# Mutating a nanobody against a Gordonia ChrR-like cupin domain protein

Target, a ChrR-like cupin domain-containing protein from Gordonia: MDTSSVSTAGWDINPDGTADWVPWGEGDLARAKVLASGDDYMLVLVEARAGYRGSPHEHTSTEFSHVLSGRLRNQGIEMTSGGAYVAAIGSRHDDFEALEDATYLSVFRI

Starting binder, a 115-residue nanobody: EVQLVESGGGLVQAGESLRLSCAASGSIPSILLMGWYRQPPGKQREGVAAINVLDKTKYAESVKGRFAISKANAKNTVYLQMNSLRPEDTAVYYCKVAEKYDSYWGQGTQVTVSS

Backbone model:
Amino acid sequence: MDTSSVSTAGWDINPDGTADWVPWGEGDLARAKVLASGDDYMLVLVEARAGYRGSPHEHTSTEFSHVLSGRLRNQGIEMTSGGAYVAAIGSRHDDFEALEDATYLSVFRI
Amino acid sequence: EVQLVESGGGLVQAGESLRLSCAASGSIPSILLMGWYRQPPGKQREGVAAINVLDKTKYAESVKGRFAISKANAKNTVYLQMNSLRPEDTAVYYCKVAEKYDSYWGQGTQVTVSS
Repeated sequence: MDTSSVSTAGWDINPDGTADWVPWGEGDLARAKVLASGDDYMLVLVEARAGYRGSPHEHTSTEFSHVLSGRLRNQGIEMTSGGAYVAAIGSRHDDFEALEDATYLSVFRI
Repeated sequence: EVQLVESGGGLVQAGESLRLSCAASGSIPSILLMGWYRQPPGKQREGVAAINVLDKTKYAESVKGRFAISKANAKNTVYLQMNSLRPEDTAVYYCKVAEKYDSYWGQGTQVTVSS
């Protein structure tokens, strides 16, 4: 096997998570970067400072999330590192707050 | 509030080209996706082309190889280059801009392709 035989056809690889930061949500307390996308899915890394509040909304796609660090309150429930959720289409998201500086992943279709 | 300004529509003969543009302005949260939809006479609105924040593109099968979407991030502007136009491309073309929670639509611009 020569060094040119490995195919990356069909792959988009971001080996170190490099991407531009963009403002996230209302105010100045959060930023995000899109790490990868495909089939309308986006994998997003969010950094939120303590006090960040998500705007109330209804989910238009199934949303998965995973907390990497920090502490947040989500629909009345505190979440910390390792915590995760899935939110179904049509569900209401109206209580989301970073209680400490927090980092989380979000996966959704747009 | 978000404001979308469309331009570039019109009447052309089959085989000719048009370039549509749509600029988003106002208090825009971070844009994740920009694209074009069209509504042919008597038919449902259908997707034409989209480009996301990672520059990944998506095209309807009927326009692949003829249409090209692009964007200018500094201007929050999306373009649709429409080459080799056919009468069946006749439609009102709408631009769409999406952030995570909301989508915003232009008022549409007529493209008419005569044989």

The site spans target strands and loops. In the binder's CDR1, Ser30 meets target Val22 and Pro23, Leu32 sits against target Trp24, Met42, Phe108 and Ile110, and Leu33 also touches Ile110. CDR2 covers the target strand from Val34 to Ser37, with binder Lys56 and Lys58 forming salt bridges to target Asp12 and Asp40. CDR3 reaches target Glu63 through Lys100 and target His57 through Tyr101.

Every structure and binding outcome here is a computed prediction, not a measurement. Numbering is sequential along each chain, not an antibody scheme. All mutations are in the binder, and each trial is built on and compared with the best design so far, the incumbent.

## Trial 1: p.Leu32Glu, p.Asn52Tyr, p.Leu54Tyr

For this variant, predicted affinity declines. Glu32 only grazes target Ile110, giving up leucine's hydrophobic packing. The pose shifts, with binder Tyr52 hydrogen bonding to target Asp40 instead of Ser37, and Tyr54 reaching target Ala19 and Asp20. The two rings may be too bulky, but no mutation is isolated.

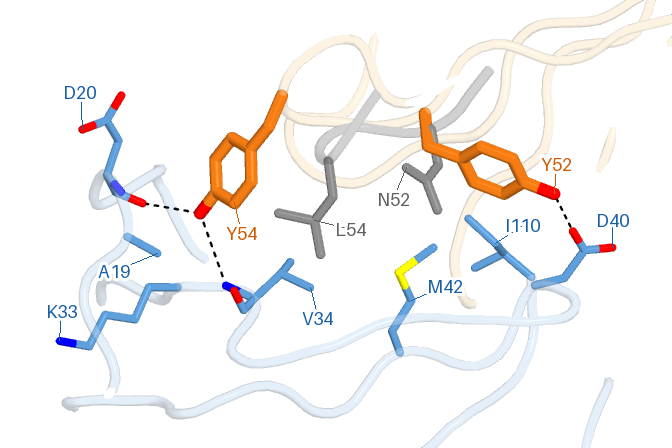
p.Leu54Tyr and p.Asn52Tyr, with old side chains gray, new ones orange, and target residues including Asp20, Val34 and Asp40 blue. Throughout, dashed lines are the polar contacts of just the one model drawn; the text goes by what most predictions agree on, which may be fewer bonds.

## Trial 2: p.Ala98Ser

With p.Ala98Ser, computed affinity is maintained. This CDR3 position loses its packing on target Ile110, while binder Lys56 gains packing on target Asp12. The alanine contact looks dispensable, but a tie leaves the incumbent in place.

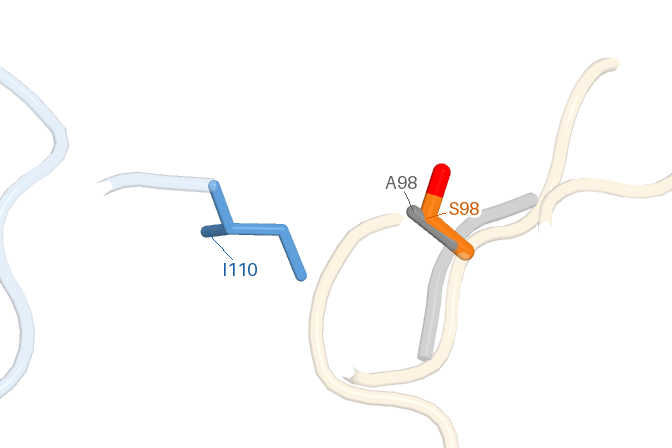
p.Ala98Ser beside target Ile110.

## Trial 3: p.Ser30Arg, p.Leu54Ala, p.Ala98Lys

With these installed, the nanobody is predicted to be a far inferior binder. Arg30 moves to target Trp24 and Gly25, losing the hydrogen bond to Pro23's backbone, and Ala54 no longer reaches target Val34 or Ala36. Those losses plausibly outweigh Lys98's new bond to the backbone of target Ile110.

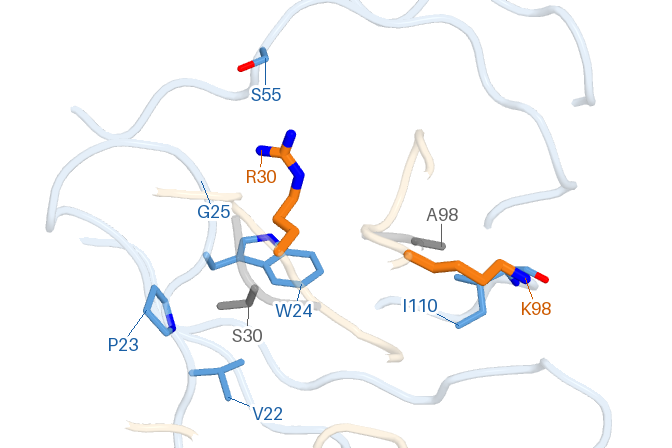
p.Ser30Arg and p.Ala98Lys with target Val22 to Gly25 and Ile110.

## Trial 4: p.Tyr101Gln

The change to Gln101 makes the modelled hold neither tighter nor looser. Glutamine packs against target His57 as tyrosine does, suggesting that this contact needs no aromatic ring.

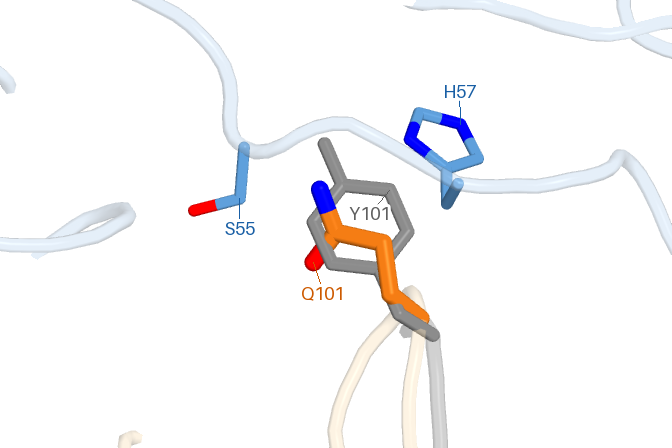
p.Tyr101Gln with target Ser55 and His57.

## Trial 5: p.Lys56Phe, p.Lys58Asn, p.Lys100Arg

Once these are in the sequence, expected affinity is much lower. The original lysines pair with target Asp12, Asp40 and Glu63, and only arginine keeps the positive charge. Lost charge pairing is a reasonable guess, but the variant cannot be placed reliably on the target, so its contacts are unknown.

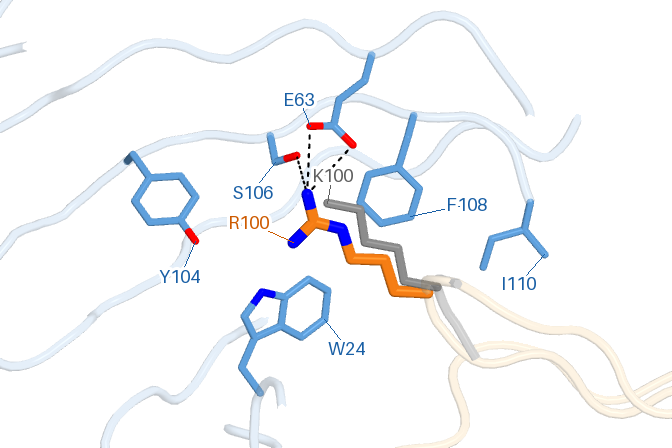
p.Lys100Arg with target Trp24, Glu63, Ser106 and Phe108.

## Trial 6: p.Leu32Val, p.Leu54Ile, p.Tyr101His

Predicted binding for this combination shows a loss relative to the incumbent. Ile54 keeps leucine's partners and His101 adds a hydrogen bond to target His57, but Val32 loses target Phe108. Binder Ser30, Lys56 and Ala98 also shed packing, so the cost may be spread across the interface.

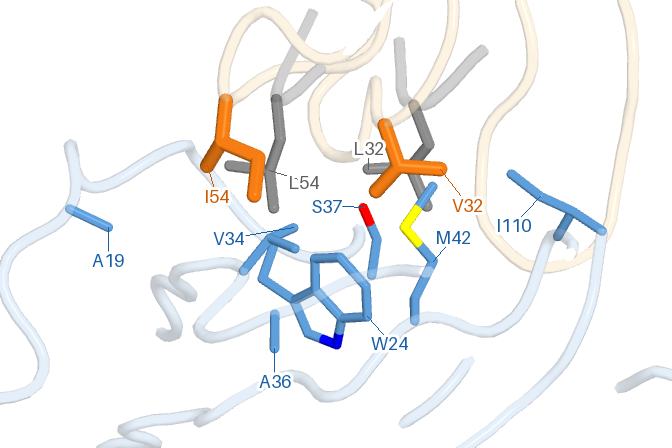
p.Leu32Val and p.Leu54Ile with target Trp24, Val34, Ala36 and Met42.

## Trial 7: p.Leu32Arg

For the p.Leu32Arg variant, predicted affinity holds steady. Arginine only brushes target Met42 and Ile110, but neighbouring binder Ile31 now packs against target Val22, Trp24 and Val34. That substitute hydrophobic contact may offset losing leucine's packing and the hydrogen bonds to the backbones of target Pro23 and Ser37.

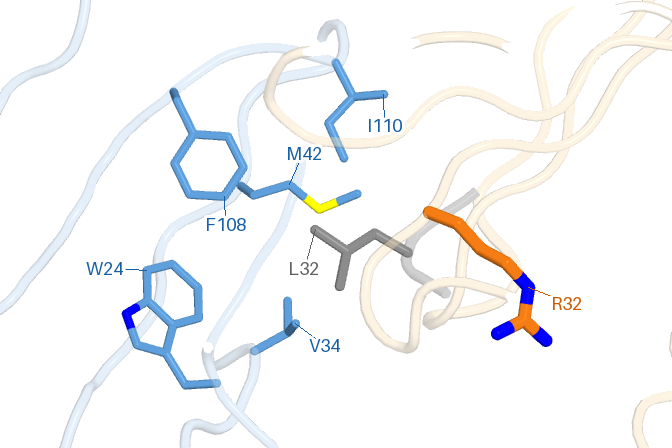
p.Leu32Arg with target Trp24, Met42, Phe108 and Ile110.

## Trial 8: p.Leu33Lys

With p.Leu33Lys, computed affinity is improved. Lysine keeps leucine's packing on target Ile110 and adds a hydrogen bond to its backbone, plus a salt bridge to target Asp40. A hydrocarbon stem with a positive tip seems well suited to a spot where nonpolar surface lies beside an acid. This design becomes the incumbent.

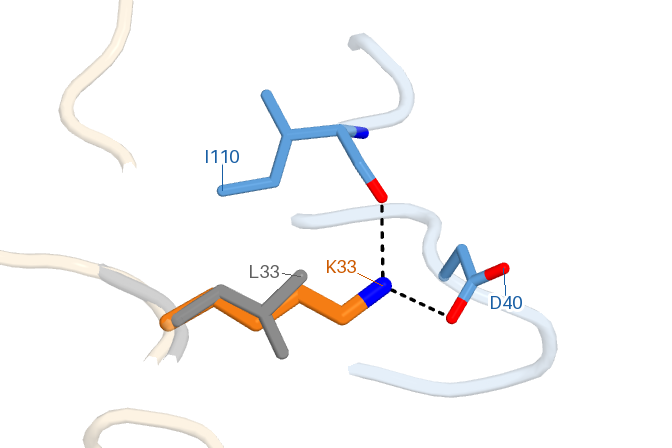
p.Leu33Lys with target Asp40 and Ile110.

## Trial 9: p.Lys33Ser, p.Lys56Asp, p.Tyr101Phe

Carrying these mutations, the nanobody is expected to be an inferior binder. Ser33 loses target Asp40 and Ile110, while Asp56 puts a negative charge beside target Asp12 in place of a salt bridge. Phe101 packs against target Ser55 and His57, so the charge changes are the likelier causes.

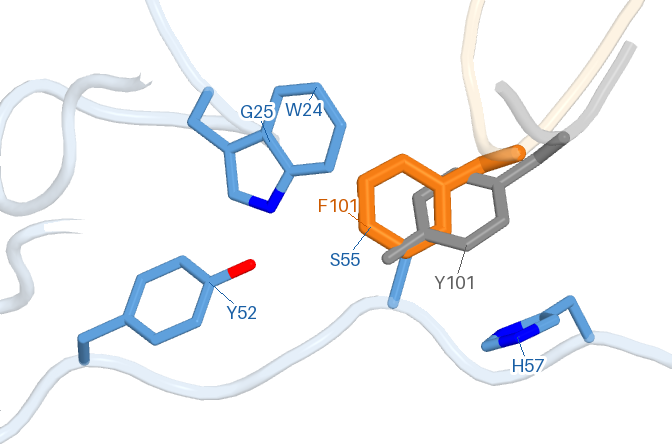
p.Tyr101Phe with target Tyr52, Ser55 and His57.

## Trial 10: p.Ile28Thr, p.Lys33Leu, p.Lys58Ser

These changes loosen the modelled hold. Position 28 has no stable target contact with either residue. Leu33 still touches target Ile110 but cannot bond to its backbone, and neither Leu33 nor Ser58 pairs with target Asp40. Abandoning that acid probably explains the decline.

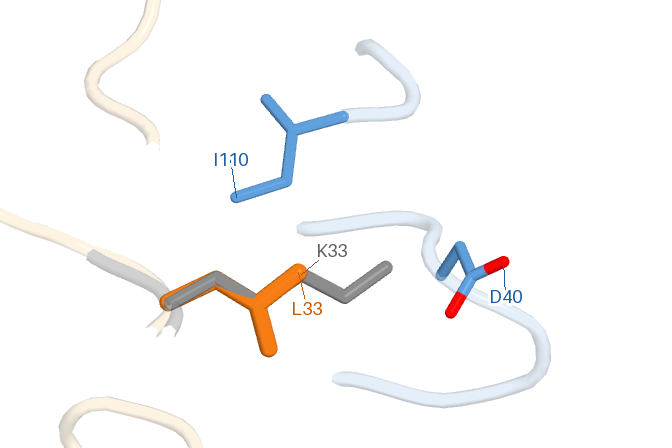
p.Lys33Leu with target Asp40 and Ile110.

## Trial 11: p.Leu54Phe

Once p.Leu54Phe is in the sequence, predicted affinity is much lower. Phenylalanine retains target Val34, Ala36 and Ser37 and adds Leu35, so the contacts do not explain the drop. A rigid ring may simply fit this strand less well than leucine.

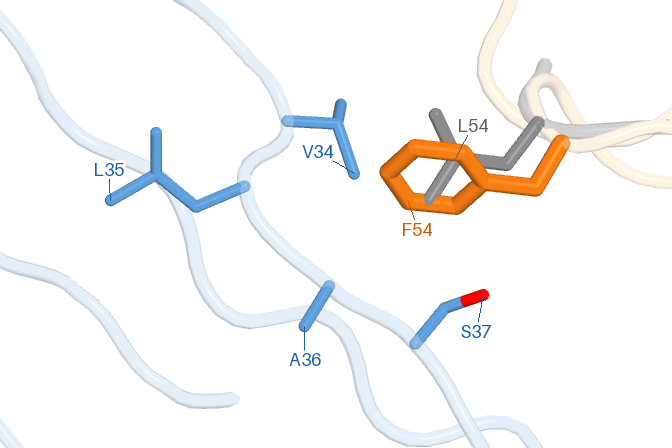
p.Leu54Phe with target Val34, Leu35, Ala36 and Ser37.

## Trial 12: p.Leu32Phe

Computed binding for p.Leu32Phe shows a loss against the incumbent. The ring keeps target Trp24, Phe108 and Ile110 and also reaches Val22. Again the contacts offer no explanation, and touching more residues is no guarantee of a better fit.

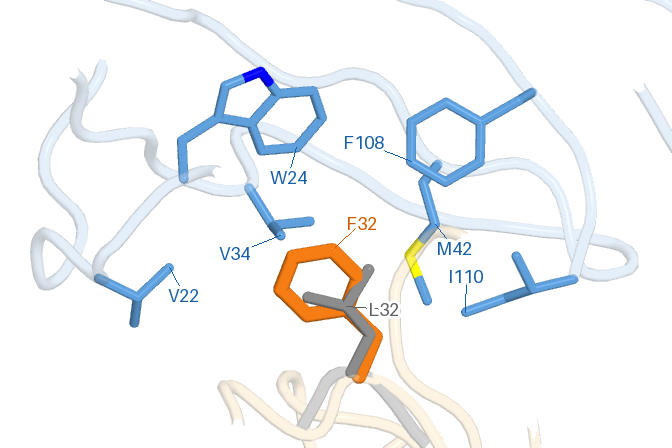
p.Leu32Phe with target Val22, Trp24, Phe108 and Ile110.

## Trial 13: p.Tyr101Gly

For the p.Tyr101Gly variant, predicted affinity declines. Glycine loses the packing on target His57 that glutamine preserves, and may also make CDR3 more flexible. The position appears to need a side chain that reaches the histidine.

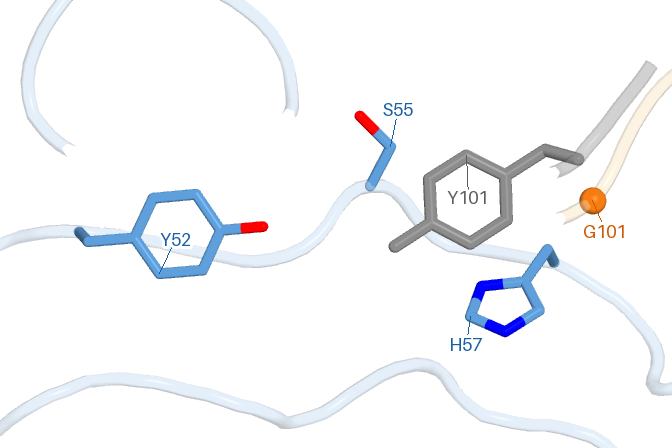
p.Tyr101Gly with target Tyr52, Ser55 and His57.

## Trial 14: p.Leu32Thr

With p.Leu32Thr, modelled affinity is maintained. Threonine gives up target Trp24 and Phe108 and only skims Met42 and Ile110. As with arginine, binder Ile31 settles against target Val22, Trp24 and Val34, perhaps compensating. The incumbent keeps Leu32.

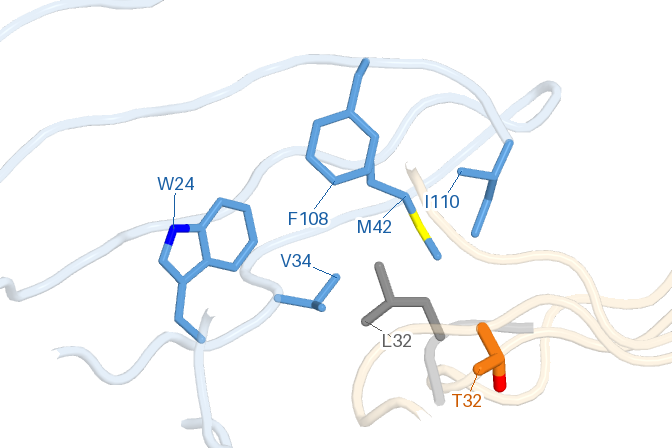
p.Leu32Thr with target Trp24, Met42, Phe108 and Ile110.

## Trial 15: p.Ser30Thr, p.Lys100Tyr, p.Asp102Gly

With these installed, the nanobody is predicted to be a superior binder. Tyr100 trades the salt bridge with target Glu63 for a hydrogen bond and packing, keeps target Trp24 and Phe108, and reaches His57. Binder Tyr101 gains packing on target Ser55 and a bond to its backbone. Thr30 keeps serine's contacts, and position 102 stays out of steady contact.

A ring with a hydroxyl plausibly suits this aromatic and acidic patch, though the credit cannot be separated. All three mutations enter the incumbent.

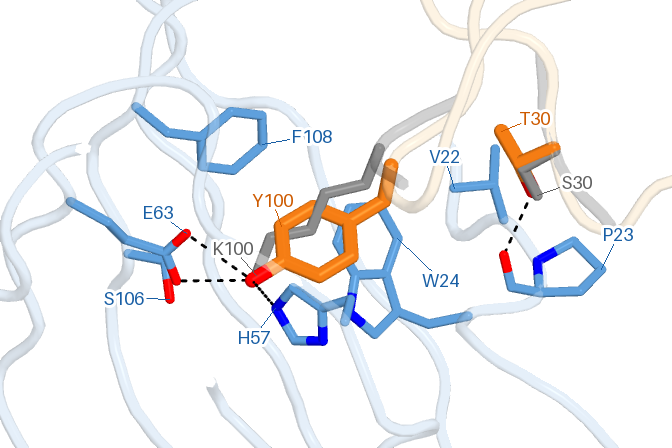
p.Lys100Tyr and p.Ser30Thr with target Val22, Pro23, Trp24, Glu63 and Phe108.

## Trial 16: p.Asn52Asp, p.Val53Ile, p.Thr57Pro

These changes tighten the modelled hold. Asp52 keeps target Ser37 and Met42, Ile53 keeps target Val34, and position 57 has no lasting contact before or after. Only binder Lys56's packing on target Asp12 is new, so the contacts explain little. Proline might stiffen CDR2, or isoleucine fill space better. All three are carried forward.

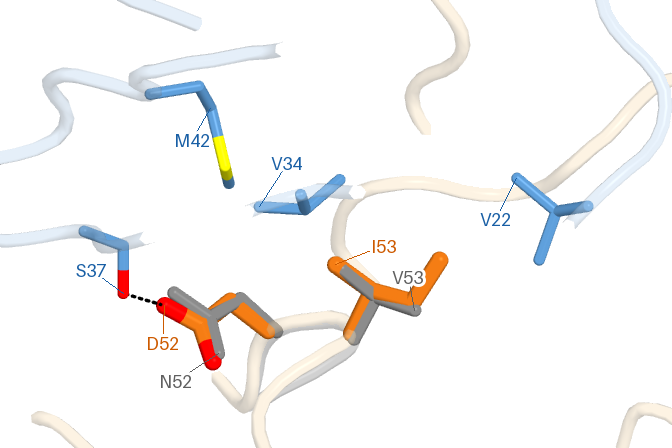
p.Asn52Asp and p.Val53Ile with target Val22, Val34, Ser37 and Met42.

## Trial 17: p.Tyr101Thr

Once p.Tyr101Thr is in the sequence, expected affinity is essentially unchanged. Threonine loses target Ser55 but still packs on target His57, apparently the more important partner. Tyr101 stays.

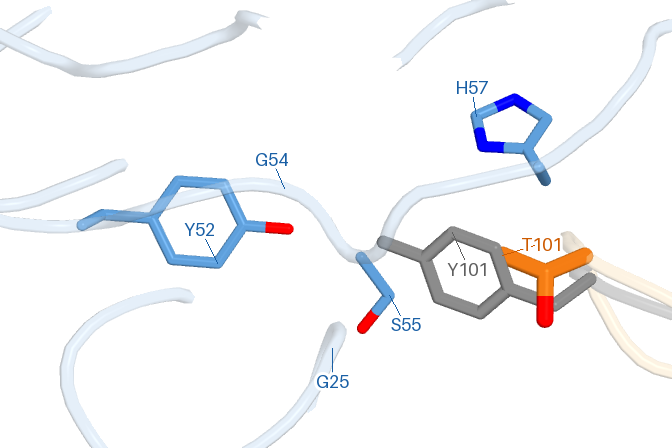
p.Tyr101Thr with target Gly54, Ser55 and His57.

## Trial 18: p.Leu32Ile, p.Leu54Pro, p.Tyr101Thr

Predicted binding for this combination shows a large loss against the incumbent. Ile32 swaps target Trp24 for Met42, Pro54 loses target Val34 and Ala36, and binder Lys33 and Lys56 lose their bonds to the target backbone. Since Thr101 alone is tolerated, suspicion falls on the other mutations, particularly a proline that could distort CDR2.

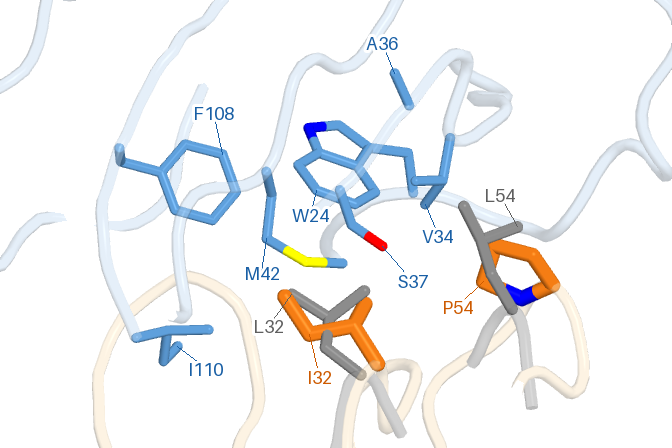
p.Leu32Ile and p.Leu54Pro with target Trp24, Val34, Ala36 and Met42.

## Trial 19: p.Tyr101Asn

For the p.Tyr101Asn variant, predicted affinity holds steady. Asparagine gives up target Ser55 but both packs against and hydrogen bonds to target His57, consistent with the other tolerated replacements. The incumbent stands.

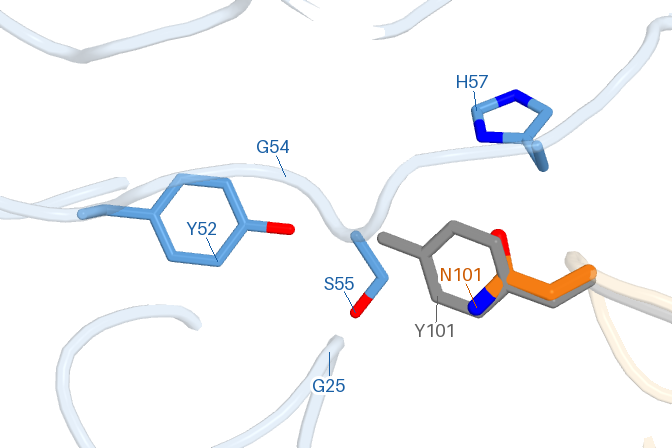
p.Tyr101Asn with target Gly54, Ser55 and His57.

## The resulting design and what the target wants

The overall best is the design from trial 16: EVQLVESGGGLVQAGESLRLSCAASGSIPTILKMGWYRQPPGKQREGVAAIDILDKPKYAESVKGRFAISKANAKNTVYLQMNSLRPEDTAVYYCKVAEYYGSYWGQGTQVTVSS

It carries p.Ser30Thr, p.Leu33Lys, p.Asn52Asp, p.Val53Ile, p.Thr57Pro, p.Lys100Tyr and p.Asp102Gly. It is predicted to bind far better than the start, with a confidently modelled interface.

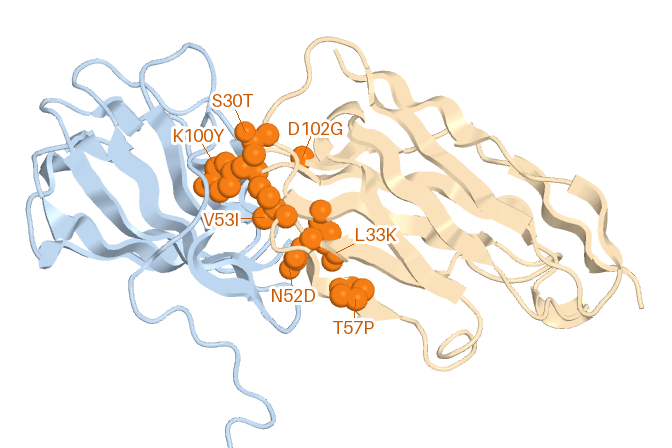
The whole final complex, with the target pale blue, the binder pale orange and side chains that differ from the start as orange spheres.

The predictions favor positive side chains facing the target's loop acids: binder Lys33 and Lys58 at Asp40, and binder Lys56 at Asp12. Lys33 has the cleanest evidence, as the only mutation shown to help alone. Every combination that removes any of these lysines fares worse.

Against the target strand at Val34 to Ser37, they favor aliphatic residues at binder 53 and 54, with a small hydrogen-bonding residue at 52. Keep Leu54: every variant replacing it loses, although only phenylalanine is tested alone.

In CDR3, the favored design places Tyr100 against target Trp24, Glu63 and Phe108, a gain shared with binder Thr30 and Gly102. Binder position 101 accepts tyrosine, glutamine, threonine or asparagine, all of which reach target His57. In CDR1, serine or threonine at 30 bonds to the backbone of target Pro23, while Leu32 can give way to arginine or threonine without predicted benefit.

The predictions argue against phenylalanine at binder 32 or 54, glycine at 101 and, less directly, proline at 54 or an acid facing target Asp12.